# Reading a minibinder's interface, swap by swap

The starting design is a 65-residue helical minibinder that lays its first two helices against a putative restriction endonuclease domain-containing protein from Verrucomicrobiota.

Starting binder: QELTESEKFSLFLEFLLQNYPDEFRQFIRALARGPDTEESRIEGFREFMETSEGGREFLEELRRR

Target: MSAALKLDPRPPKWTVQDYLEAEKTSEVRHEFVAGDLYAMAGASEDHNFISLNIAAAIRNHLRGKPCKVFIHDMKVHVFANLTLFYYPDVMVVCDPEDTERYYKTRPRIIVEVVSSSTLNTDTREKLITFIQLPSLEEYVLVEQDSMTVTVHHRSKNWLPDVLTGADAVLELSSIGFSLPLREVYEGVFPK

The two are predicted to dock like this:
Amino acid sequence: MSAALKLDPRPPKWTVQDYLEAEKTSEVRHEFVAGDLYAMAGASEDHNFISLNIAAAIRNHLRGKPCKVFIHDMKVHVFANLTLFYYPDVMVVCDPEDTERYYKTRPRIIVEVVSSSTLNTDTREKLITFIQLPSLEEYVLVEQDSMTVTVHHRSKNWLPDVLTGADAVLELSSIGFSLPLREVYEGVFPK
Amino acid sequence: QELTESEKFSLFLEFLLQNYPDEFRQFIRALARGPDTEESRIEGFREFMETSEGGREFLEELRRR
Repeated sequence: MSAALKLDPRPPKWTVQDYLEAEKTSEVRHEFVAGDLYAMAGASEDHNFISLNIAAAIRNHLRGKPCKVFIHDMKVHVFANLTLFYYPDVMVVCDPEDTERYYKTRPRIIVEVVSSSTLNTDTREKLITFIQLPSLEEYVLVEQDSMTVTVHHRSKNWLPDVLTGADAVLELSSIGFSLPLREVYEGVFPK
Repeated sequence: QELTESEKFSLFLEFLLQNYPDEFRQFIRALARGPDTEESRIEGFREFMETSEGGREFLEELRRR
């Protein structure tokens, strides 16, 4: 009797496998949170310039070294099972055992370019999640509406270090990299 | 060897994501609304663990390990 009345109390969720497969051909990228998909909006010209300036500088710095840099279209996977997939704006991976072709699990650095409308809510939620990645050494928030960069270092217990102005220097000590904010914001500021 | 608060926090997040995904989202949002400090996150972790179904089950899971 009771076995015949078994009900699934929740609506169907996406499996990880179905998500990863669908994402290969999707016209828009989706973040994945425990079976739910969240479509990502397109980015501004300023967002793209900032991401490109940082990624290009890091890529040049890493030539001939065993680290890889990714921009926009590489997923990061957090937690082992029912899982989180996000698309960082810039991601650095230095672990040769991180061999998945469509997502990474052992990033060393994550950079997010953010607007003032998303700065306080979504970025704090992601910070709490990303610092759970054992491999992560720096998490960087780059504001597109002002020359402000916030760096969180594992070595400093993830406390924010706020950098402002063109002469401030973004330092990513985990890869021995530095970049003045004037170069981070090249083509974006001054307006 | 006894787990640190930080290690318990990380295990709790993973446990909630796997077993109580709605509580995971509630917990992350609650922490994100508070002050952006480790003290605030640990305080929120302790409160949530004591008052949620996932928290009670997590404590039992820790005892079994």

On binder helix 1, F9, S10 and L13 gather around target Q132, while E14, L17 and Q18 meet the target stretch from F79 to L84. On helix 2, I28 and L31 rest against target I128, and the backbones of A32 and nearby G34 hydrogen-bond to target R124.

All structures and outcomes here are computed, and none has been confirmed by experiment. Each candidate is compared with the reference, the best design so far.

## D36->Q

Binder D36, in a loop, only grazes target R124, L127 and H152. What does D36->Q do to recognition of the target?

Predicted recognition is essentially the same, so the reference stays. The glutamine settles against R124, but binder G34 loses its backbone hydrogen bond to that arginine, and helix 1 contacts shuffle. Gains and losses may cancel.

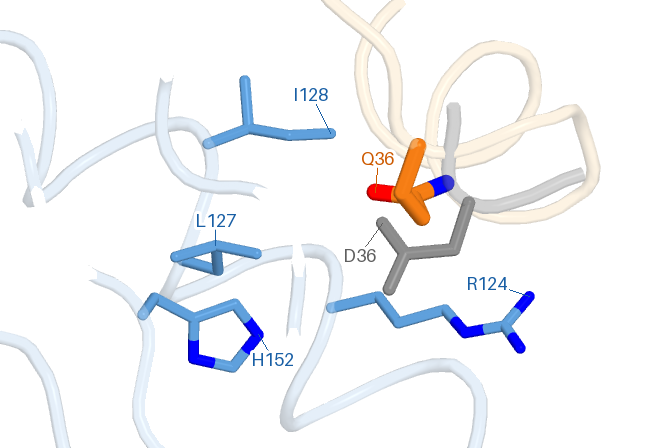
D36->Q, with the old side chain gray, the new one orange, and target R124, L127, I128 and H152 blue. Dashes in these pictures mark polar contacts in a single prediction; the text counts only contacts that most of the models share.

## R29->A/E38->D

Binder R29, on helix 2, brushes target E125, and E38, on helix 3, brushes target N157. Would R29->A/E38->D make the binder better?

Probably not; it is predicted to be worse and is dropped. The candidate cannot be placed reliably on the target. Such light contacts hardly explain the loss, and neither swap can be singled out.

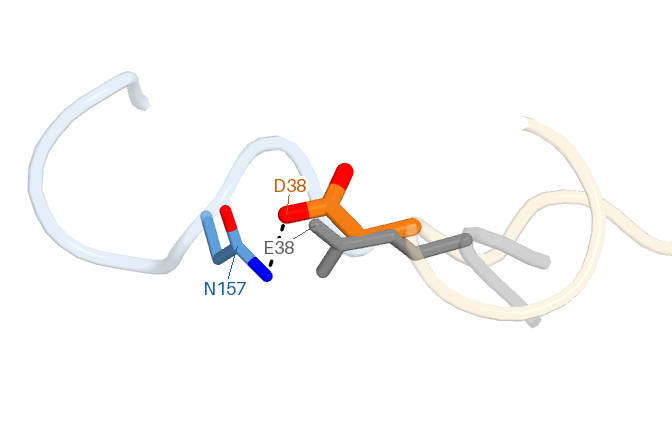
E38->D beside target N157.

## I28->Y

Binder I28 presses on E125 and I128 of a target helix. Does I28->Y enhance predicted affinity over the reference?

No, predicted affinity falls steeply, and isoleucine stays. No dependable bound arrangement emerges. A bulky, rigid aromatic ring probably cannot fit where the helices meet.

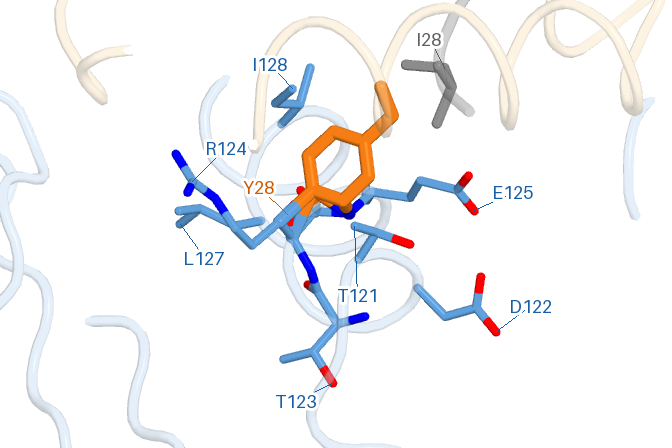
I28->Y among target residues including R124, E125 and I128.

## F24->Y/I28->M

On binder helix 2, F24 skims target F79, L84 and T129, while I28 leans on E125 and I128. True or false: F24->Y/I28->M costs some binding?

False; predicted binding improves, and this becomes the reference. M28 keeps the isoleucine's partners, and Y24 just reaches T129. Binder E14 gains contact with target N81 and a hydrogen bond to T83, though other helix 1 contacts disappear. Flexible methionine may fit the surface more comfortably, but the credit belongs to the pair.

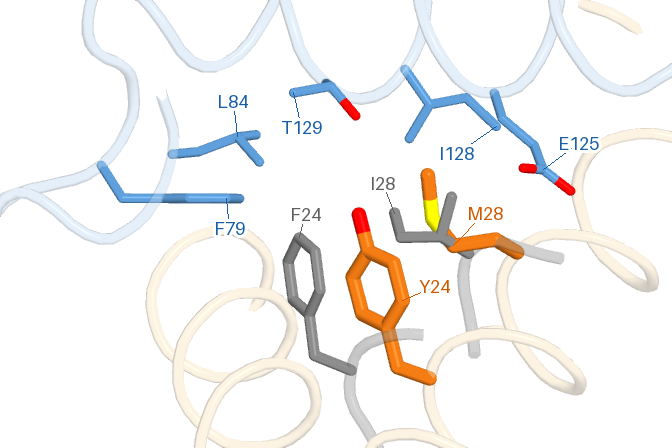
F24->Y/I28->M with target F79, L84, E125, I128 and T129.

## L17->A/M28->I

Binder L17 nestles against target V33, A34, T83 and L84, and M28 against E125 and I128. How would binding shift with L17->A/M28->I?

It is predicted to weaken, so neither swap is kept. Alanine only grazes A34, while isoleucine retains the methionine's partners. Binder Y24 now meets V33 and L84, but hydrogen bonds to target T83 vanish. Removing leucine from a largely hydrophobic patch could be costly, though the change at 28 may contribute.

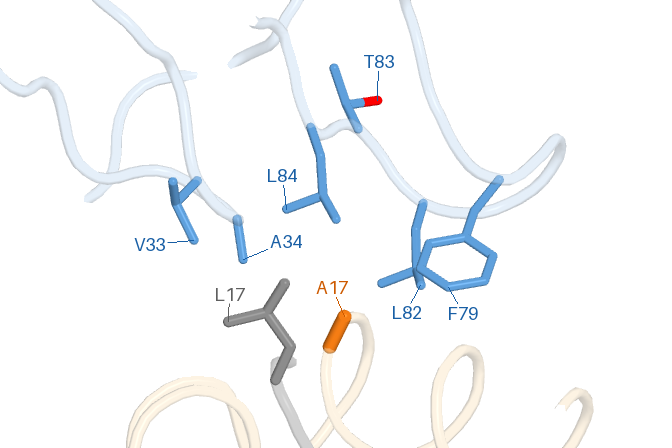
L17->A facing target V33, A34, T83 and L84.

## A32->K/P35->R

Binder A32 touches target T121 and bonds through its backbone to R124, which the binder's loop residue P35 brushes. Does A32->K/P35->R make a better or a worse binder?

A worse one, by prediction, and it is set aside. K32 keeps the backbone bond, lies against R124 and hydrogen-bonds to the T121 backbone, while binder E14 loses its bond to the target A80 backbone. Added positive charge beside an arginine may outweigh the new contacts.

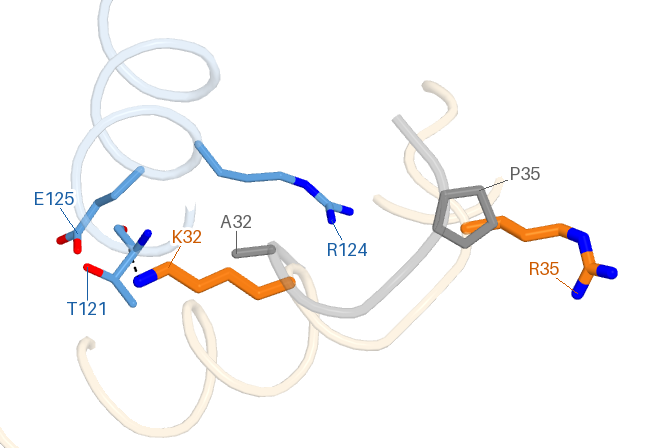
A32->K/P35->R near target T121, R124 and E125.

## R25->K

Binder R25, on helix 2, has no lasting contact with the target. How might R25->K affect recognition?

Modelled recognition looks unchanged, and arginine stays. Lysine grazes target E125, and binder Q18 gains contact with target T83. Keeping the charge at a peripheral position plausibly disturbs little.

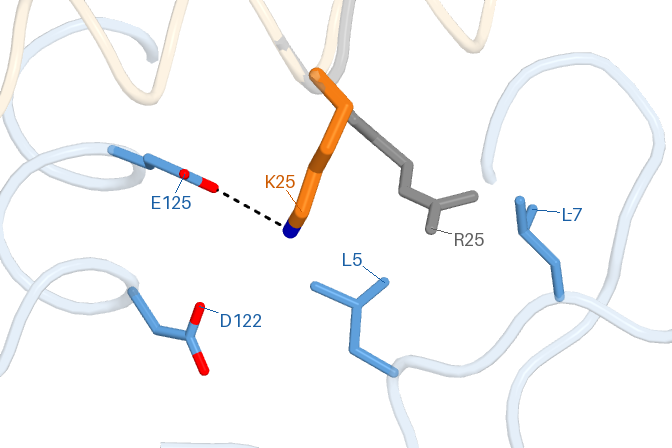
R25->K with target L5, L7, D122 and E125.

## S10->E/M28->N/G34->D

Binder S10 rests on target Q132, M28 lies against E125 and I128, and the G34 backbone bonds to R124. Would S10->E/M28->N/G34->D improve the binder?

Probably not; the prediction is far worse, and the swaps are discarded. With no trustworthy placement, any reason is tentative. Polar asparagine seems a poor partner for I128, and replacing glycine may strain the loop, but any of the swaps could be responsible.

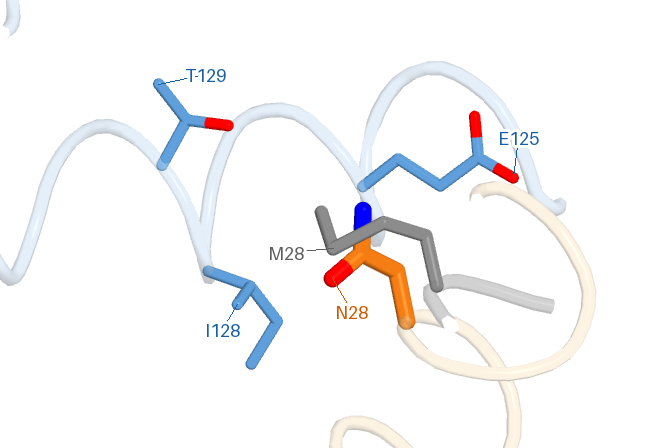
M28->N beside target E125, I128 and T129.

## S10->Y/R25->W/R41->S

Binder S10 contacts target Q132, R25 has no regular partner, and R41, on helix 3, lies against target I128. Does S10->Y/R25->W/R41->S raise predicted affinity?

No, predicted affinity is greatly diminished, and the reference stands. The bound arrangement is uncertain. Tyrosine might crowd Q132 and serine might fall short of I128, but these effects cannot be separated.

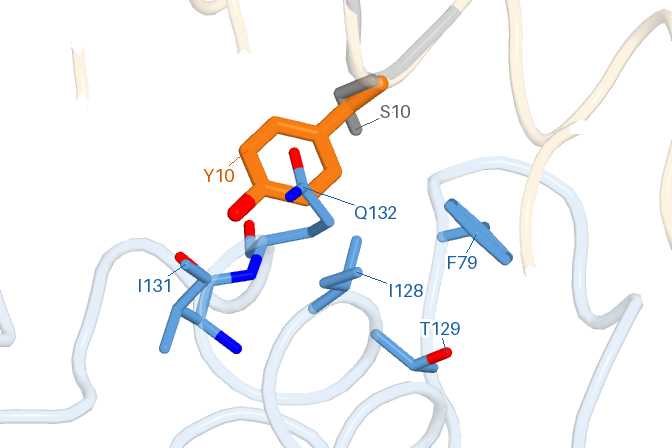
S10->Y, overlaid on the reference's pose, with target F79, I128, I131 and Q132.

## D36->Q alongside Y24 and M28

In the current reference, binder D36 forms a salt bridge with target R124. True or false: D36->Q now sacrifices binding?

False; it gains predicted binding and becomes the reference. Glutamine lies against R124, while binder S10 loses contact with target Q132. These contacts do not explain why giving up a salt bridge helps. The same swap is neutral in the starting design, so its value appears to depend on the surrounding sequence.

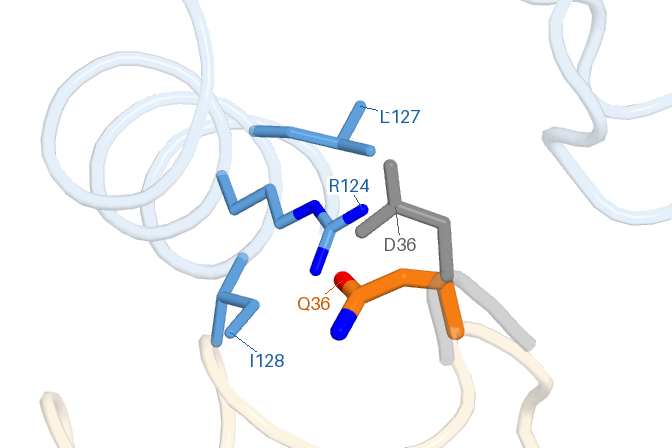
D36->Q with target R124, L127 and I128.

## R25->K alongside Q36

Binder R25 still lacks a steady partner on the target. How would binding respond to R25->K now?

It is not expected to shift, and the reference is retained. Lysine finds no lasting contact either, which probably explains the indifference.

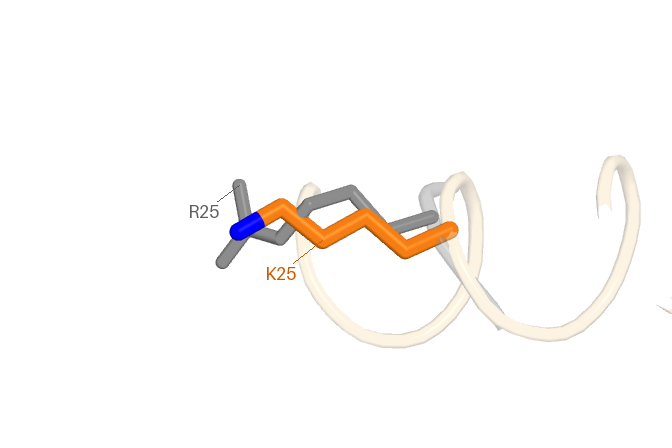
R25->K, with no target residue near enough to draw.

## S6->Q/E38->L/R41->W

Binder S6, on helix 1, skims target Q132. On helix 3, E38 grazes target N157 and R41 leans on I128. Would you judge the binder better or worse with S6->Q/E38->L/R41->W?

Better, by prediction, and all three swaps carry forward. W41 spreads across target L127, I128 and I131, L38 settles on N157, and Q6 only brushes I131, Q132 and R154. Binder S10 regains Q132 as F9 leaves I128. A broad ring covering hydrophobic side chains is a plausible reason, although tryptophan is not tested alone.

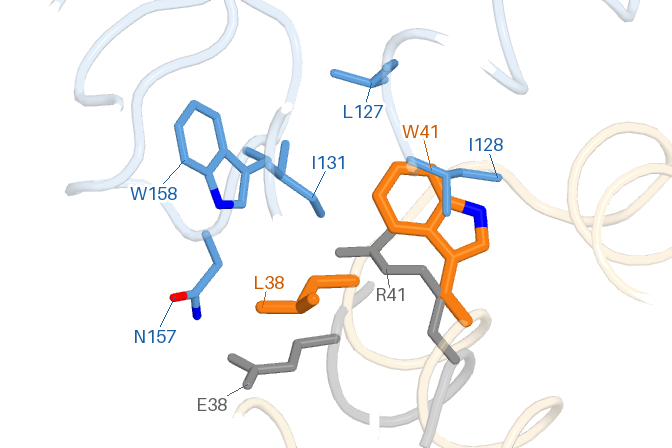
E38->L/R41->W with target L127, I128, I131, N157 and W158.

## Q6->T

Binder Q6 makes glancing contact with target I131, Q132 and R154. What happens to recognition with Q6->T?

It is predicted to stay much the same, and glutamine remains. Threonine grazes only Q132, and binder S10 slips off that residue. Position 6 seems too peripheral for this choice to matter.

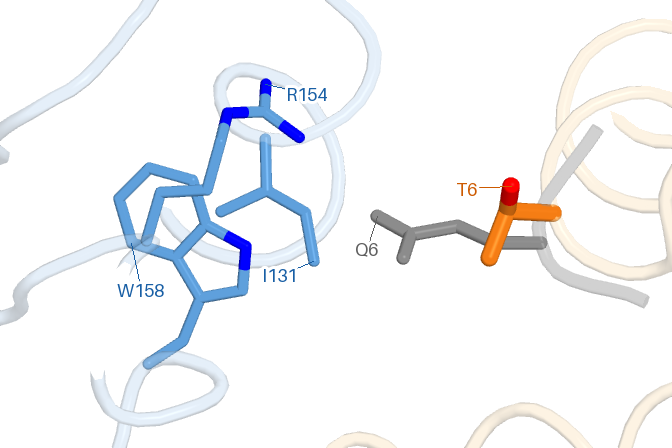
Q6->T near target I131, R154 and W158.

## E14->I

Binder E14 lies against target F79 and N81, hydrogen-bonding to the N81 side chain and the backbones of A80 and N81. Would E14->I be an improvement?

Probably not; it is modelled as worse, and glutamate stays. Isoleucine keeps only F79, and binder S10 loses target Q132. This target loop apparently favors a hydrogen-bond acceptor, which a hydrocarbon side chain cannot supply.

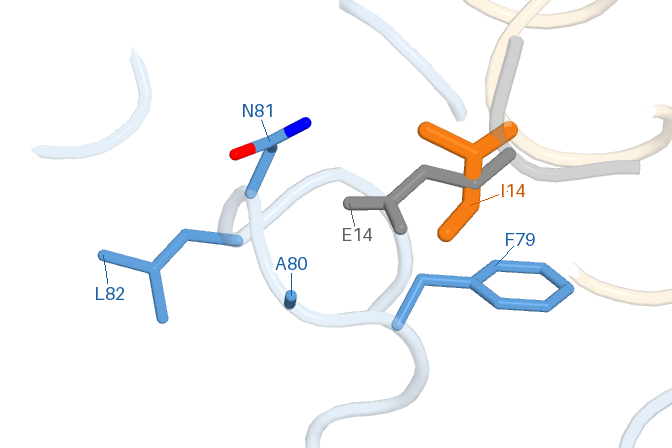
E14->I beside target F79, A80, N81 and L82.

## L17->A/R25->K

Binder L17 covers target V33, A34 and L84, while R25 holds no steady contact. Does L17->A/R25->K show higher predicted affinity than the reference?

No, predicted affinity is comparable, and the pair is not adopted. A17 merely skims target A34 and T83, and binder F9 and S10 lose Q132. However, K25 forms a salt bridge with the target's D36, and binder Y24 meets L84. These additions may offset the missing leucine.

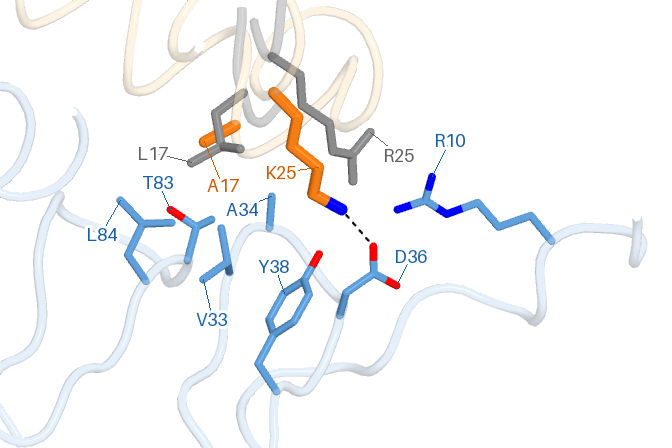
L17->A/R25->K with target V33, A34, D36, T83 and L84.

## L17->A/R25->K/Q26->A

Binder L17 again starts on target V33, A34 and L84, while R25 and its helix 2 neighbor Q26 lack regular partners. True or false: L17->A/R25->K/Q26->A costs binding?

False; predicted binding is retained, and the reference is unchanged. A17 grazes target A34 and T83, K25 meets target V33 and bridges to target D36, and A26 stays uninvolved. Among other shifts, binder D22 pairs with target R10, while E14 loses a hydrogen bond to N81. Compensation again seems likely.

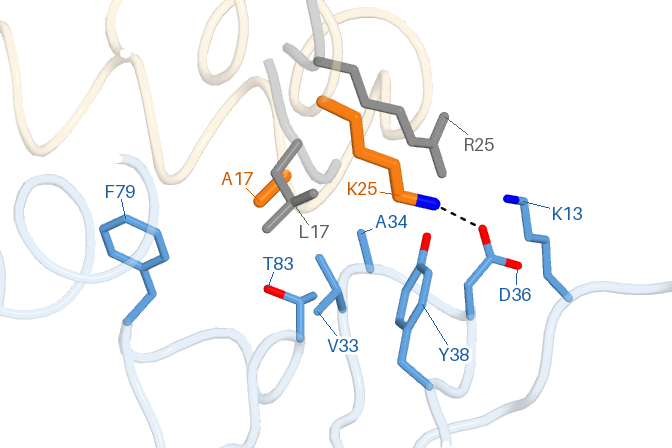
L17->A/R25->K with target V33, A34, D36, F79 and T83.

## What this target wants

The best design carries S6->Q/F24->Y/I28->M/D36->Q/E38->L/R41->W. It is predicted to bind far better than the start, with a confidently modelled interface.

Final binder: QELTEQEKFSLFLEFLLQNYPDEYRQFMRALARGPQTLESWIEGFREFMETSEGGREFLEELRRR

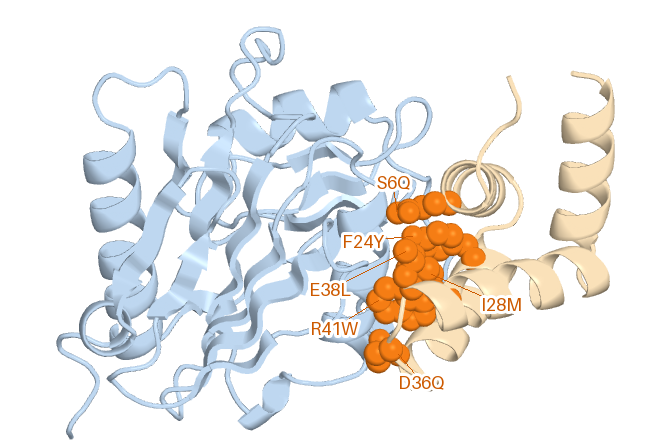
The final complex, with the target pale blue, the binder pale orange, and side chains that differ from the start as orange spheres.

The predictions favor hydrophobic cover for the target helix around I128, supplied by binder M28, L31 and W41. Position 28 appears to suit a medium-sized, nonaromatic side chain, while 41 accommodates a large ring. M28 arrives with Y24, and W41 with Q6 and L38, so the evidence supports them as groups. Nearby, target R124 takes a backbone hydrogen bond from binder A32 and, in this setting, prefers neutral glutamine at binder position 36.

Along helix 1, binder F9, S10 and L13 surround target Q132, and position 14 favors a hydrogen-bond acceptor for the target's A80 and N81. Binder L17 covers target V33, A34 and L84, although alanine is tolerated alongside K25. Positions 6 and 25 accept modest changes.

The predictions argue against tyrosine at 28 and isoleucine at 14. More tentatively, because these swaps come in groups, they discourage asparagine at 28, bulk or charge at 10, aspartate at 34, serine at 41, and added positive charge beside target R124.